Engineer: The target is a polymerase beta nucleotidyltransferase domain-containing protein from candidate division NC10: MPDRKPWTLDEIRERLAPHLKAAGARRAIIFGSYARGEADAWSDLDLVIIADTSLPFPERFKSFRGVFEAYRRAMEILVYTPDEFSHMIEAENPFIEQVLKDGVTIYEG

The starting nanobody is: EVQLLESGGGEVQPGGSLRLSCAASGFISSRSAMSWYRQAPGKQREWVSTIARSGATFYAESVKGRFTISRDNAKNTLYLQMSSLRAEDTAVYYCAKTDMRLTVDGGPLESWGQGTLVTVKP

Predicted starting complex, target first:
């Protein structure tokens, strides 16, 4: 049974920033329902993280386990390298365009 | 019970195309990240492509521009459209449920299909 509310963006910034820094994020951007102000208690927190990595995509989120543990709620972390992010912008990737349009940056290192 | 069933493999000439399918049951595939992996004879299994719960797509460098991952949520089915196939693409291709979410005490639970063979003729 739900007995909680979604974190505010200020709470997210304050509580997650140390963990994002510790894990080596260059930038973290909220997208999805939290970015649109439509989140409820059951909404995932959706993050795009820009970071240096040579890992295959499905393994990258594990570098950010501390962020998951600090949040303790459902979240999805999508990690791109700076080059990947830039290429997706140049290619006008629809997902990345939407992230840039509606997203909220919560961390820059 | 999570079940994944691949199909669509076969023999193809270099430069040819194939579309792989992966029928999912026992879970709602749009609520998970779904991936394709492949394993060539004598080699370790390697990641090919992922579609995240959000719909974002990712590709190994060796297949970028040639392969497209997608899914049909109504049919609970994952696809891999392969084009410009090369001999080095010969492998058994596996679909996988790759849960990239951690909540309370949960780790990711990976589930794999049985695989479908793709052979690109010399």
């Amino acid at each position: 049974m739900p007995d909680r509310k979604p974190w505010t963006l200020d709470e997210i910034r304050e509580r997650l920033a140390p963990h994002l820094k510790a894990a080596g994020a260059r930038r973290a951007i909220i997208f999805g329902s939290y970015a649109r102000g439509e989140a409820d208690a059951w909404s995932d927190l959706d993050l795009v993280i820009i970071a240096d990595t040579s890992l295959p995509f499905p393994e990258r989120f594990k570098s950010f386990r501390g962020v998951f543990e600090a949040y303790r709620r459902a979240m999805e972390i999508l990690v791109y390298t700076p080059d990947e992010f830039s290429h997706m912008i140049e290619a006008e990737n629809p997902f990345i365009e939407q992230v840039l349009k509606d997203g909220v940056t919560i961390y820059e290192g | 019970e999570v079940q994944l069933l691949e199909s669509g493999g076969g023999e193809v000439q270099p430069g040819g195309s194939l579309r792989l399918s992966c029928a999912a049951s026992g879970f709602i595939s749009s609520r998970s990240a779904m991936s394709w992996y492949r394993q060539a004879p004598g080699k370790q299994r390697e990641w090919v492509s992922t579609i995240a719960r959000s719909g974002a797509t990712f590709y190994a460098e060796s297949v970028k521009g040639r392969f497209t991952i997608s899914r049909d949520n109504a049919k609970n089915t994952l696809y891999l459209q392969m084009s410009s196939l090369r001999a080095e693409d010969t492998a058994v291709y596996y679909c996988a449920k790759t849960d990239m979410r951690l909540t309370v005490d949960g780790g990711p639970l990976e589930s794999w299909g049985q695989g479908t063979l793709v052979t690109v003729k010399p």

How does it sit?

Analyst: Every structure and outcome here is predicted, with no measurements involved. Numbering is sequential along each chain, not by an antibody scheme. The binder's framework W47, CDR2 T50 and F58, and CDR3 M100 gather around F57 on a target helix. Binder S54 and A56 rest on target F95, while binder R53 and R101 form salt bridges with acidic target residues, including D44.

Engineer: Is the binder's T50F/F58M variant predicted to improve on the start?

Analyst: No, roughly equal. F50 adds target P58 and L78 to its F57 contact, and M58 keeps the old ring's partners. Binder W47 and M100 lose some packing, perhaps offsetting the gains. The start remains the running best.

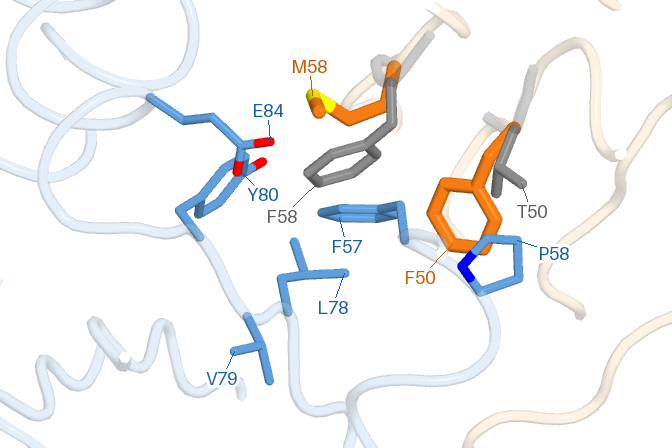
T50F/F58M near target F57, P58, L78 and Y80, with old side chains gray, new ones orange and target residues blue. These views use one predicted model apiece and draw its polar contacts as dashes; the text follows the consensus of the predictions, so the two can differ.

Engineer: Would S35Y/F58W be expected to raise or lower binding?

Analyst: Lower it sharply, most likely. S35 in CDR1 only grazed target P58, and F58 lay against target F57 and Y80. No reliable pose emerges; either larger ring might crowd this patch.

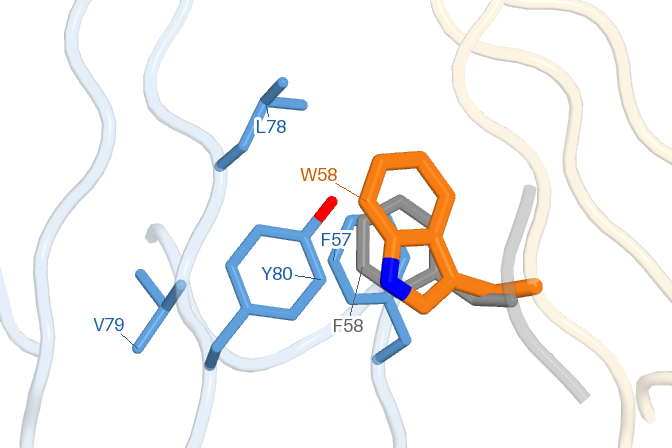
F58W near target F57 and Y80.

Engineer: Is M100W/R101Q a weaker or stronger partner?

Analyst: Much weaker, by prediction. M100 nestled against target F57, P58 and F61, and neutral glutamine cannot keep R101's salt bridge to target D44. The new placement is uncertain, and this pair cannot apportion blame.

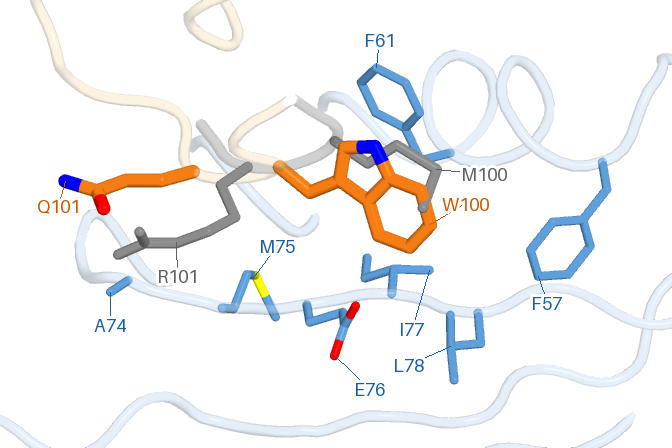
M100W/R101Q near target F57, F61 and E76.

Engineer: Will the target be bound less tightly after T50L/S54N?

Analyst: Yes, far less tightly in the model. T50 touched target F57, and S54 target F95. With no dependable pose, contacts do not explain why these modest edits cost so much.

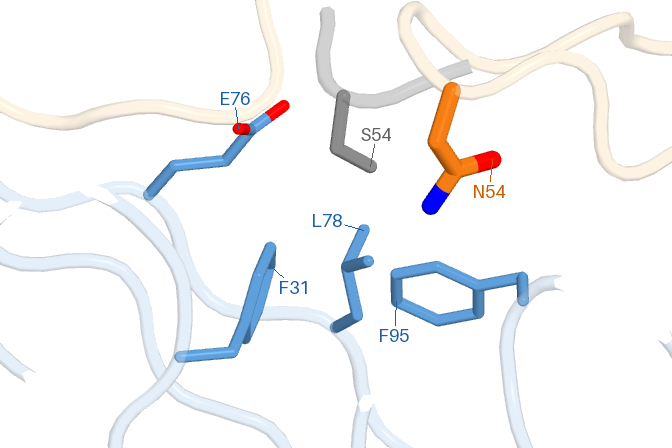
S54N near target F31 and F95.

Engineer: Should I expect M100W alone to boost binding?

Analyst: No, expect a steep decline, even with R101 intact. The design has no convincing placement. Flexible methionine probably fits against target F57, P58 and F61 where a bulky, rigid indole cannot.

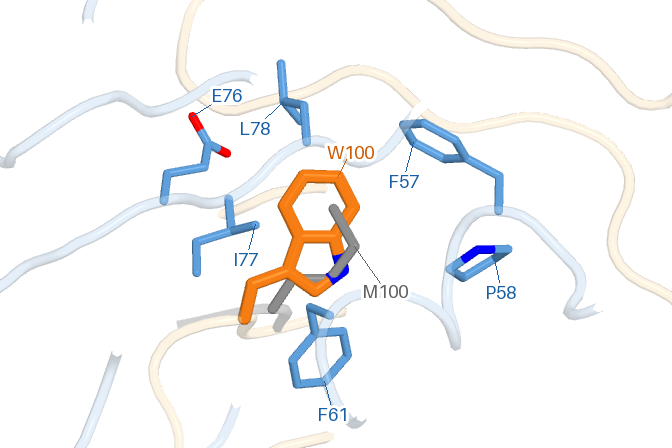
M100W near target F57, P58 and F61.

Engineer: Is T50K/A52K predicted to improve on the running best?

Analyst: No, a large step backward. T50 met target F57, and A52 brushed target E76 and L78. The pose is unresolved, but two long, charged side chains plausibly suit this largely hydrophobic surface poorly.

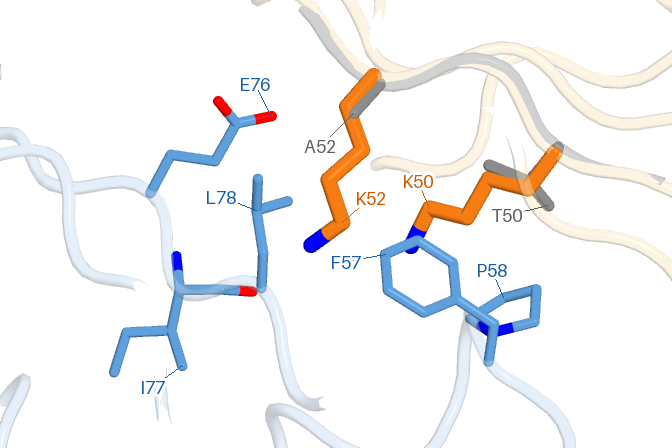
T50K/A52K laid onto the earlier pose, near target F57, E76 and L78.

Engineer: Would M100V/T103M raise or lower predicted binding?

Analyst: Lower it, most likely. Valine may be too short for methionine's partners on the target helix, while T103 had no stable contact. Lacking a trustworthy pose, either edit could be responsible.

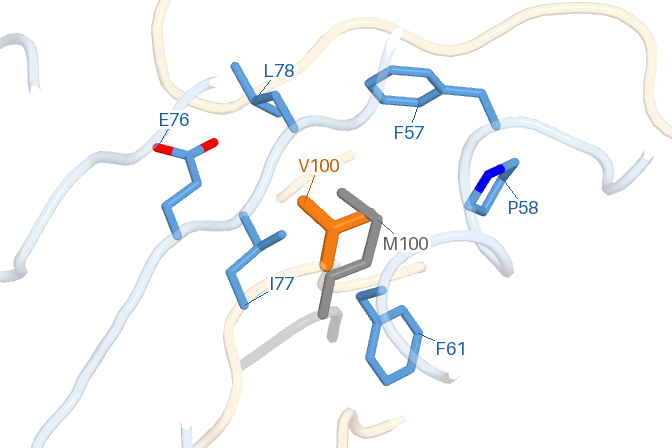
M100V near target F57, P58 and F61.

Engineer: Is A56V/F58Y a weaker or stronger partner?

Analyst: Stronger, the prediction suggests, and it becomes the running best. Position 56 trades target F95 for M88, a suitable hydrophobic partner for valine. Position 58 keeps target F57 and exchanges Y80 for E84. This design alone cannot assign credit.

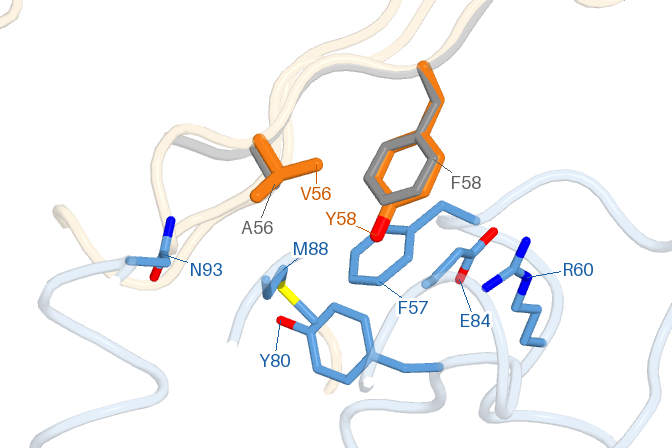
A56V/F58Y near target F57, E84 and M88, with the old binder laid onto the new pose.

Engineer: Will the target be bound less tightly after R53H/M100R?

Analyst: Yes, far less tightly, as modelled. H53 touches target L78 and F95 but loses the salt bridge to E76. R100 retains a backbone hydrogen bond to target I77 while giving up packing on F57, P58, F61 and L78. Charge probably suits that greasy patch badly, though both edits may contribute.

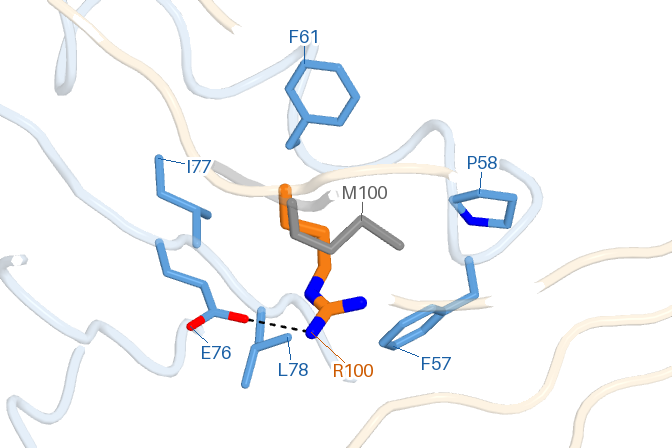
M100R near target F57, F61 and I77.

Engineer: Should I expect R53M to boost binding?

Analyst: No, expect little change. Methionine loses arginine's hold on target E76 and F95, but binder R31 now touches target E76, and CDR3 contacts shift. The salt bridge seems dispensable here. R53 stays.

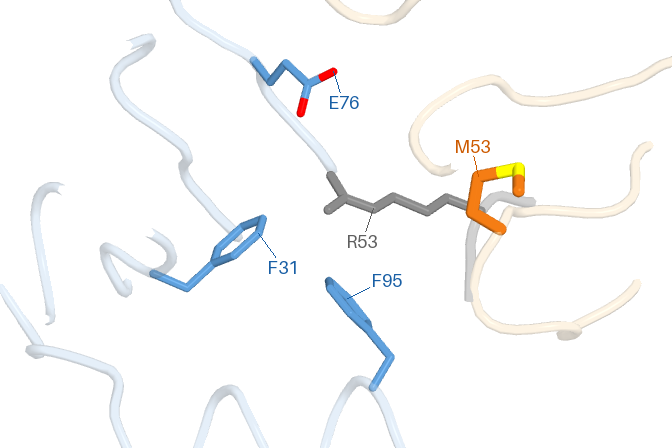
R53M near target F31, E76 and F95.

Engineer: Is Y58F predicted to be an improvement?

Analyst: Yes, an improvement, and the new running best. Phenylalanine keeps target F57 and E84 and regains Y80, suggesting the ring fits better without a hydroxyl. Only A56V now differs from the start, so valine earns credit for the net gain.

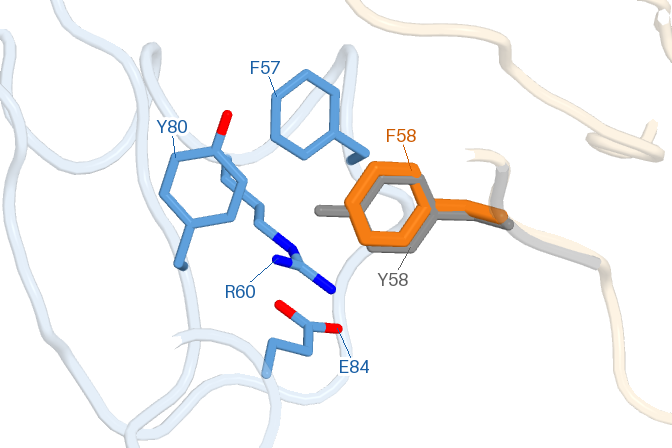
Y58F near target F57, Y80 and E84.

Engineer: Would S35F/S54Y be expected to raise or lower binding?

Analyst: Lower it greatly, most likely. F35 presses on target P58, which serine only skimmed. Y54 keeps target F95 but loses a backbone hydrogen bond to N93. Binder R31 also loses salt bridges to target D46 and E76, and binder Y37 its hydrogen bond to target E59. The added bulk may displace the binder.

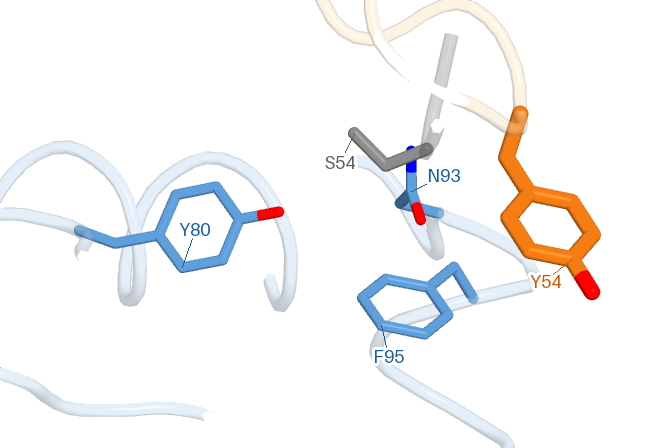
S54Y near target N93 and F95.

Engineer: Is S35F/R53W a weaker or stronger partner?

Analyst: Far weaker, as computed. S35 sat at the edge of target P58, and R53 lay on target L78 and F95. Crowding is plausible, but there is no credible pose to confirm it.

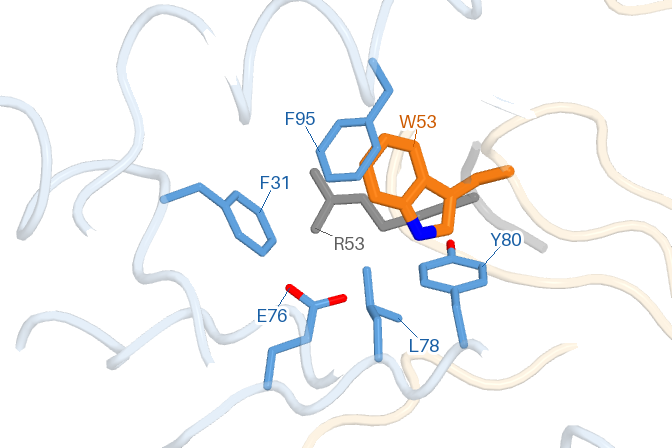
R53W near target E76, L78 and F95.

Engineer: Will the target be bound less tightly after S35W/M100W?

Analyst: Yes, much less tightly, by prediction. M100 had hydrophobic packing and a backbone hydrogen bond to target I77; the variant cannot be placed reliably. M100W already hurt alone, so this says little about S35W.

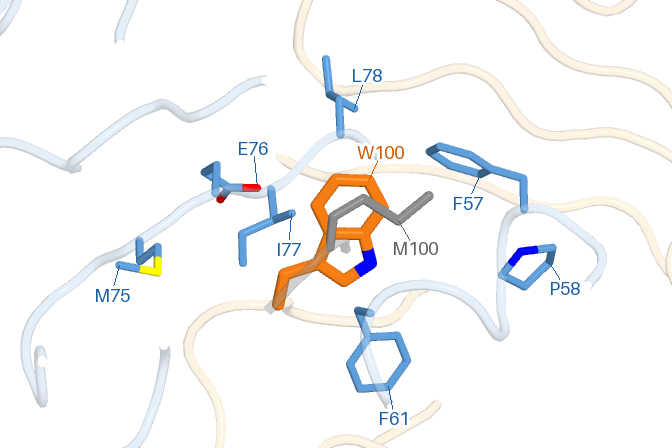
M100W near target F57, F61, I77 and L78.

Engineer: Should I expect G106Y to boost binding?

Analyst: No, expect a decline. G106's backbone hydrogen-bonded to target R65, whereas tyrosine finds no lasting partner. Binder R31's salt bridges and Y37's hydrogen bond also disappear. Glycine may permit a CDR3 shape that tyrosine disfavors.

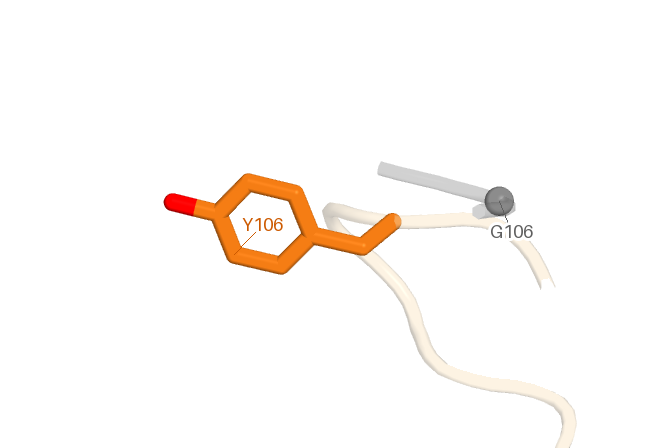
G106Y, with the old binder laid onto the new pose.

Engineer: Is S54G/V104E predicted to improve on the running best?

Analyst: Yes, an improvement, and both edits carry forward. G54 gives up target F95 but keeps the backbone bond to N93. E104 lies against target loop residue R72, which valine scarcely reached, although binder M100 loses target F61. Glycine's flexibility or glutamate's complementary charge may help, but neither is isolated.

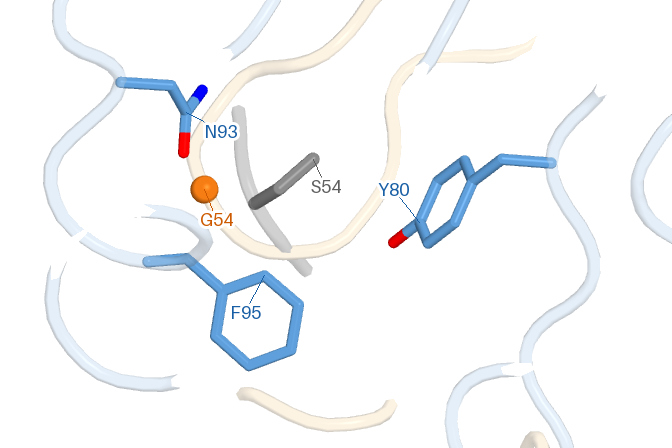
S54G near target N93 and F95.

Engineer: Would M100Y/E104W be expected to raise or lower binding?

Analyst: Lower it substantially, most likely. Y100 adds target F57 and F61 to P58 and L78, and W104 still touches target R72, without the opposite charge. However, binder A33 loses target F57, and binder T50 loses target P58. The rings may gain local contact at their neighbors' expense.

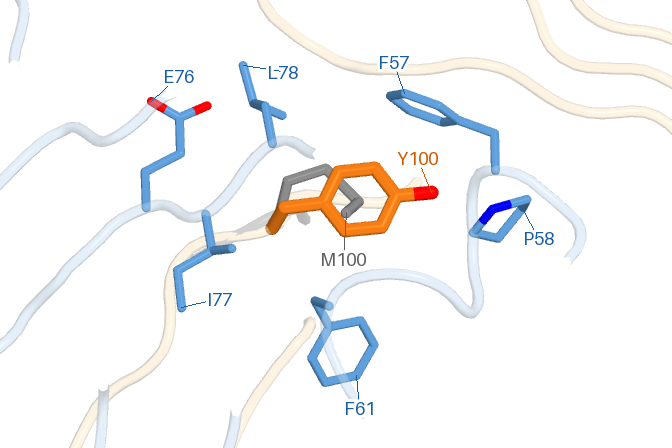
M100Y near target F57, P58, F61 and L78.

Engineer: Which design is best overall?

Analyst: S54G/A56V/V104E, predicted to bind far better than the start, with a confidently modelled interface: EVQLLESGGGEVQPGGSLRLSCAASGFISSRSAMSWYRQAPGKQREWVSTIARGGVTFYAESVKGRFTISRDNAKNTLYLQMSSLRAEDTAVYYCAKTDMRLTEDGGPLESWGQGTLVTVKP

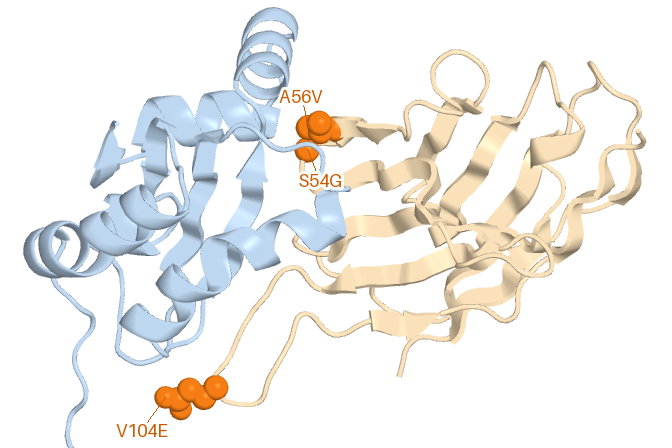
The whole final complex, target pale blue and binder pale orange, with side chains differing from the start as orange spheres.

Engineer: What does this target want from a binder?

Analyst: The predictions favor close hydrophobic packing around target F57, P58 and L78, supplied collectively by binder A33, W47, T50, A52, F58 and M100. They prefer phenylalanine to tyrosine at 58, flexible methionine at 100, and valine at 56 against target M88. Binder L102 extends the patch to target F61 and F68 and pairs its backbone with target M75.

Around that core, binder R31 and R101 form salt bridges with target D44, while binder R53's bridge to target E76 appears replaceable. Glycine at 54 together with glutamate at 104, beside target R72, is favored, as is keeping glycine at 106.

The predictions disfavor tryptophan at 100, and every other replacement there also lost ground, though always with a second edit. The same caveat applies to aromatics at 35 and lysines at 50 and 52, so the safer choice is a small residue at 35 and an uncharged core.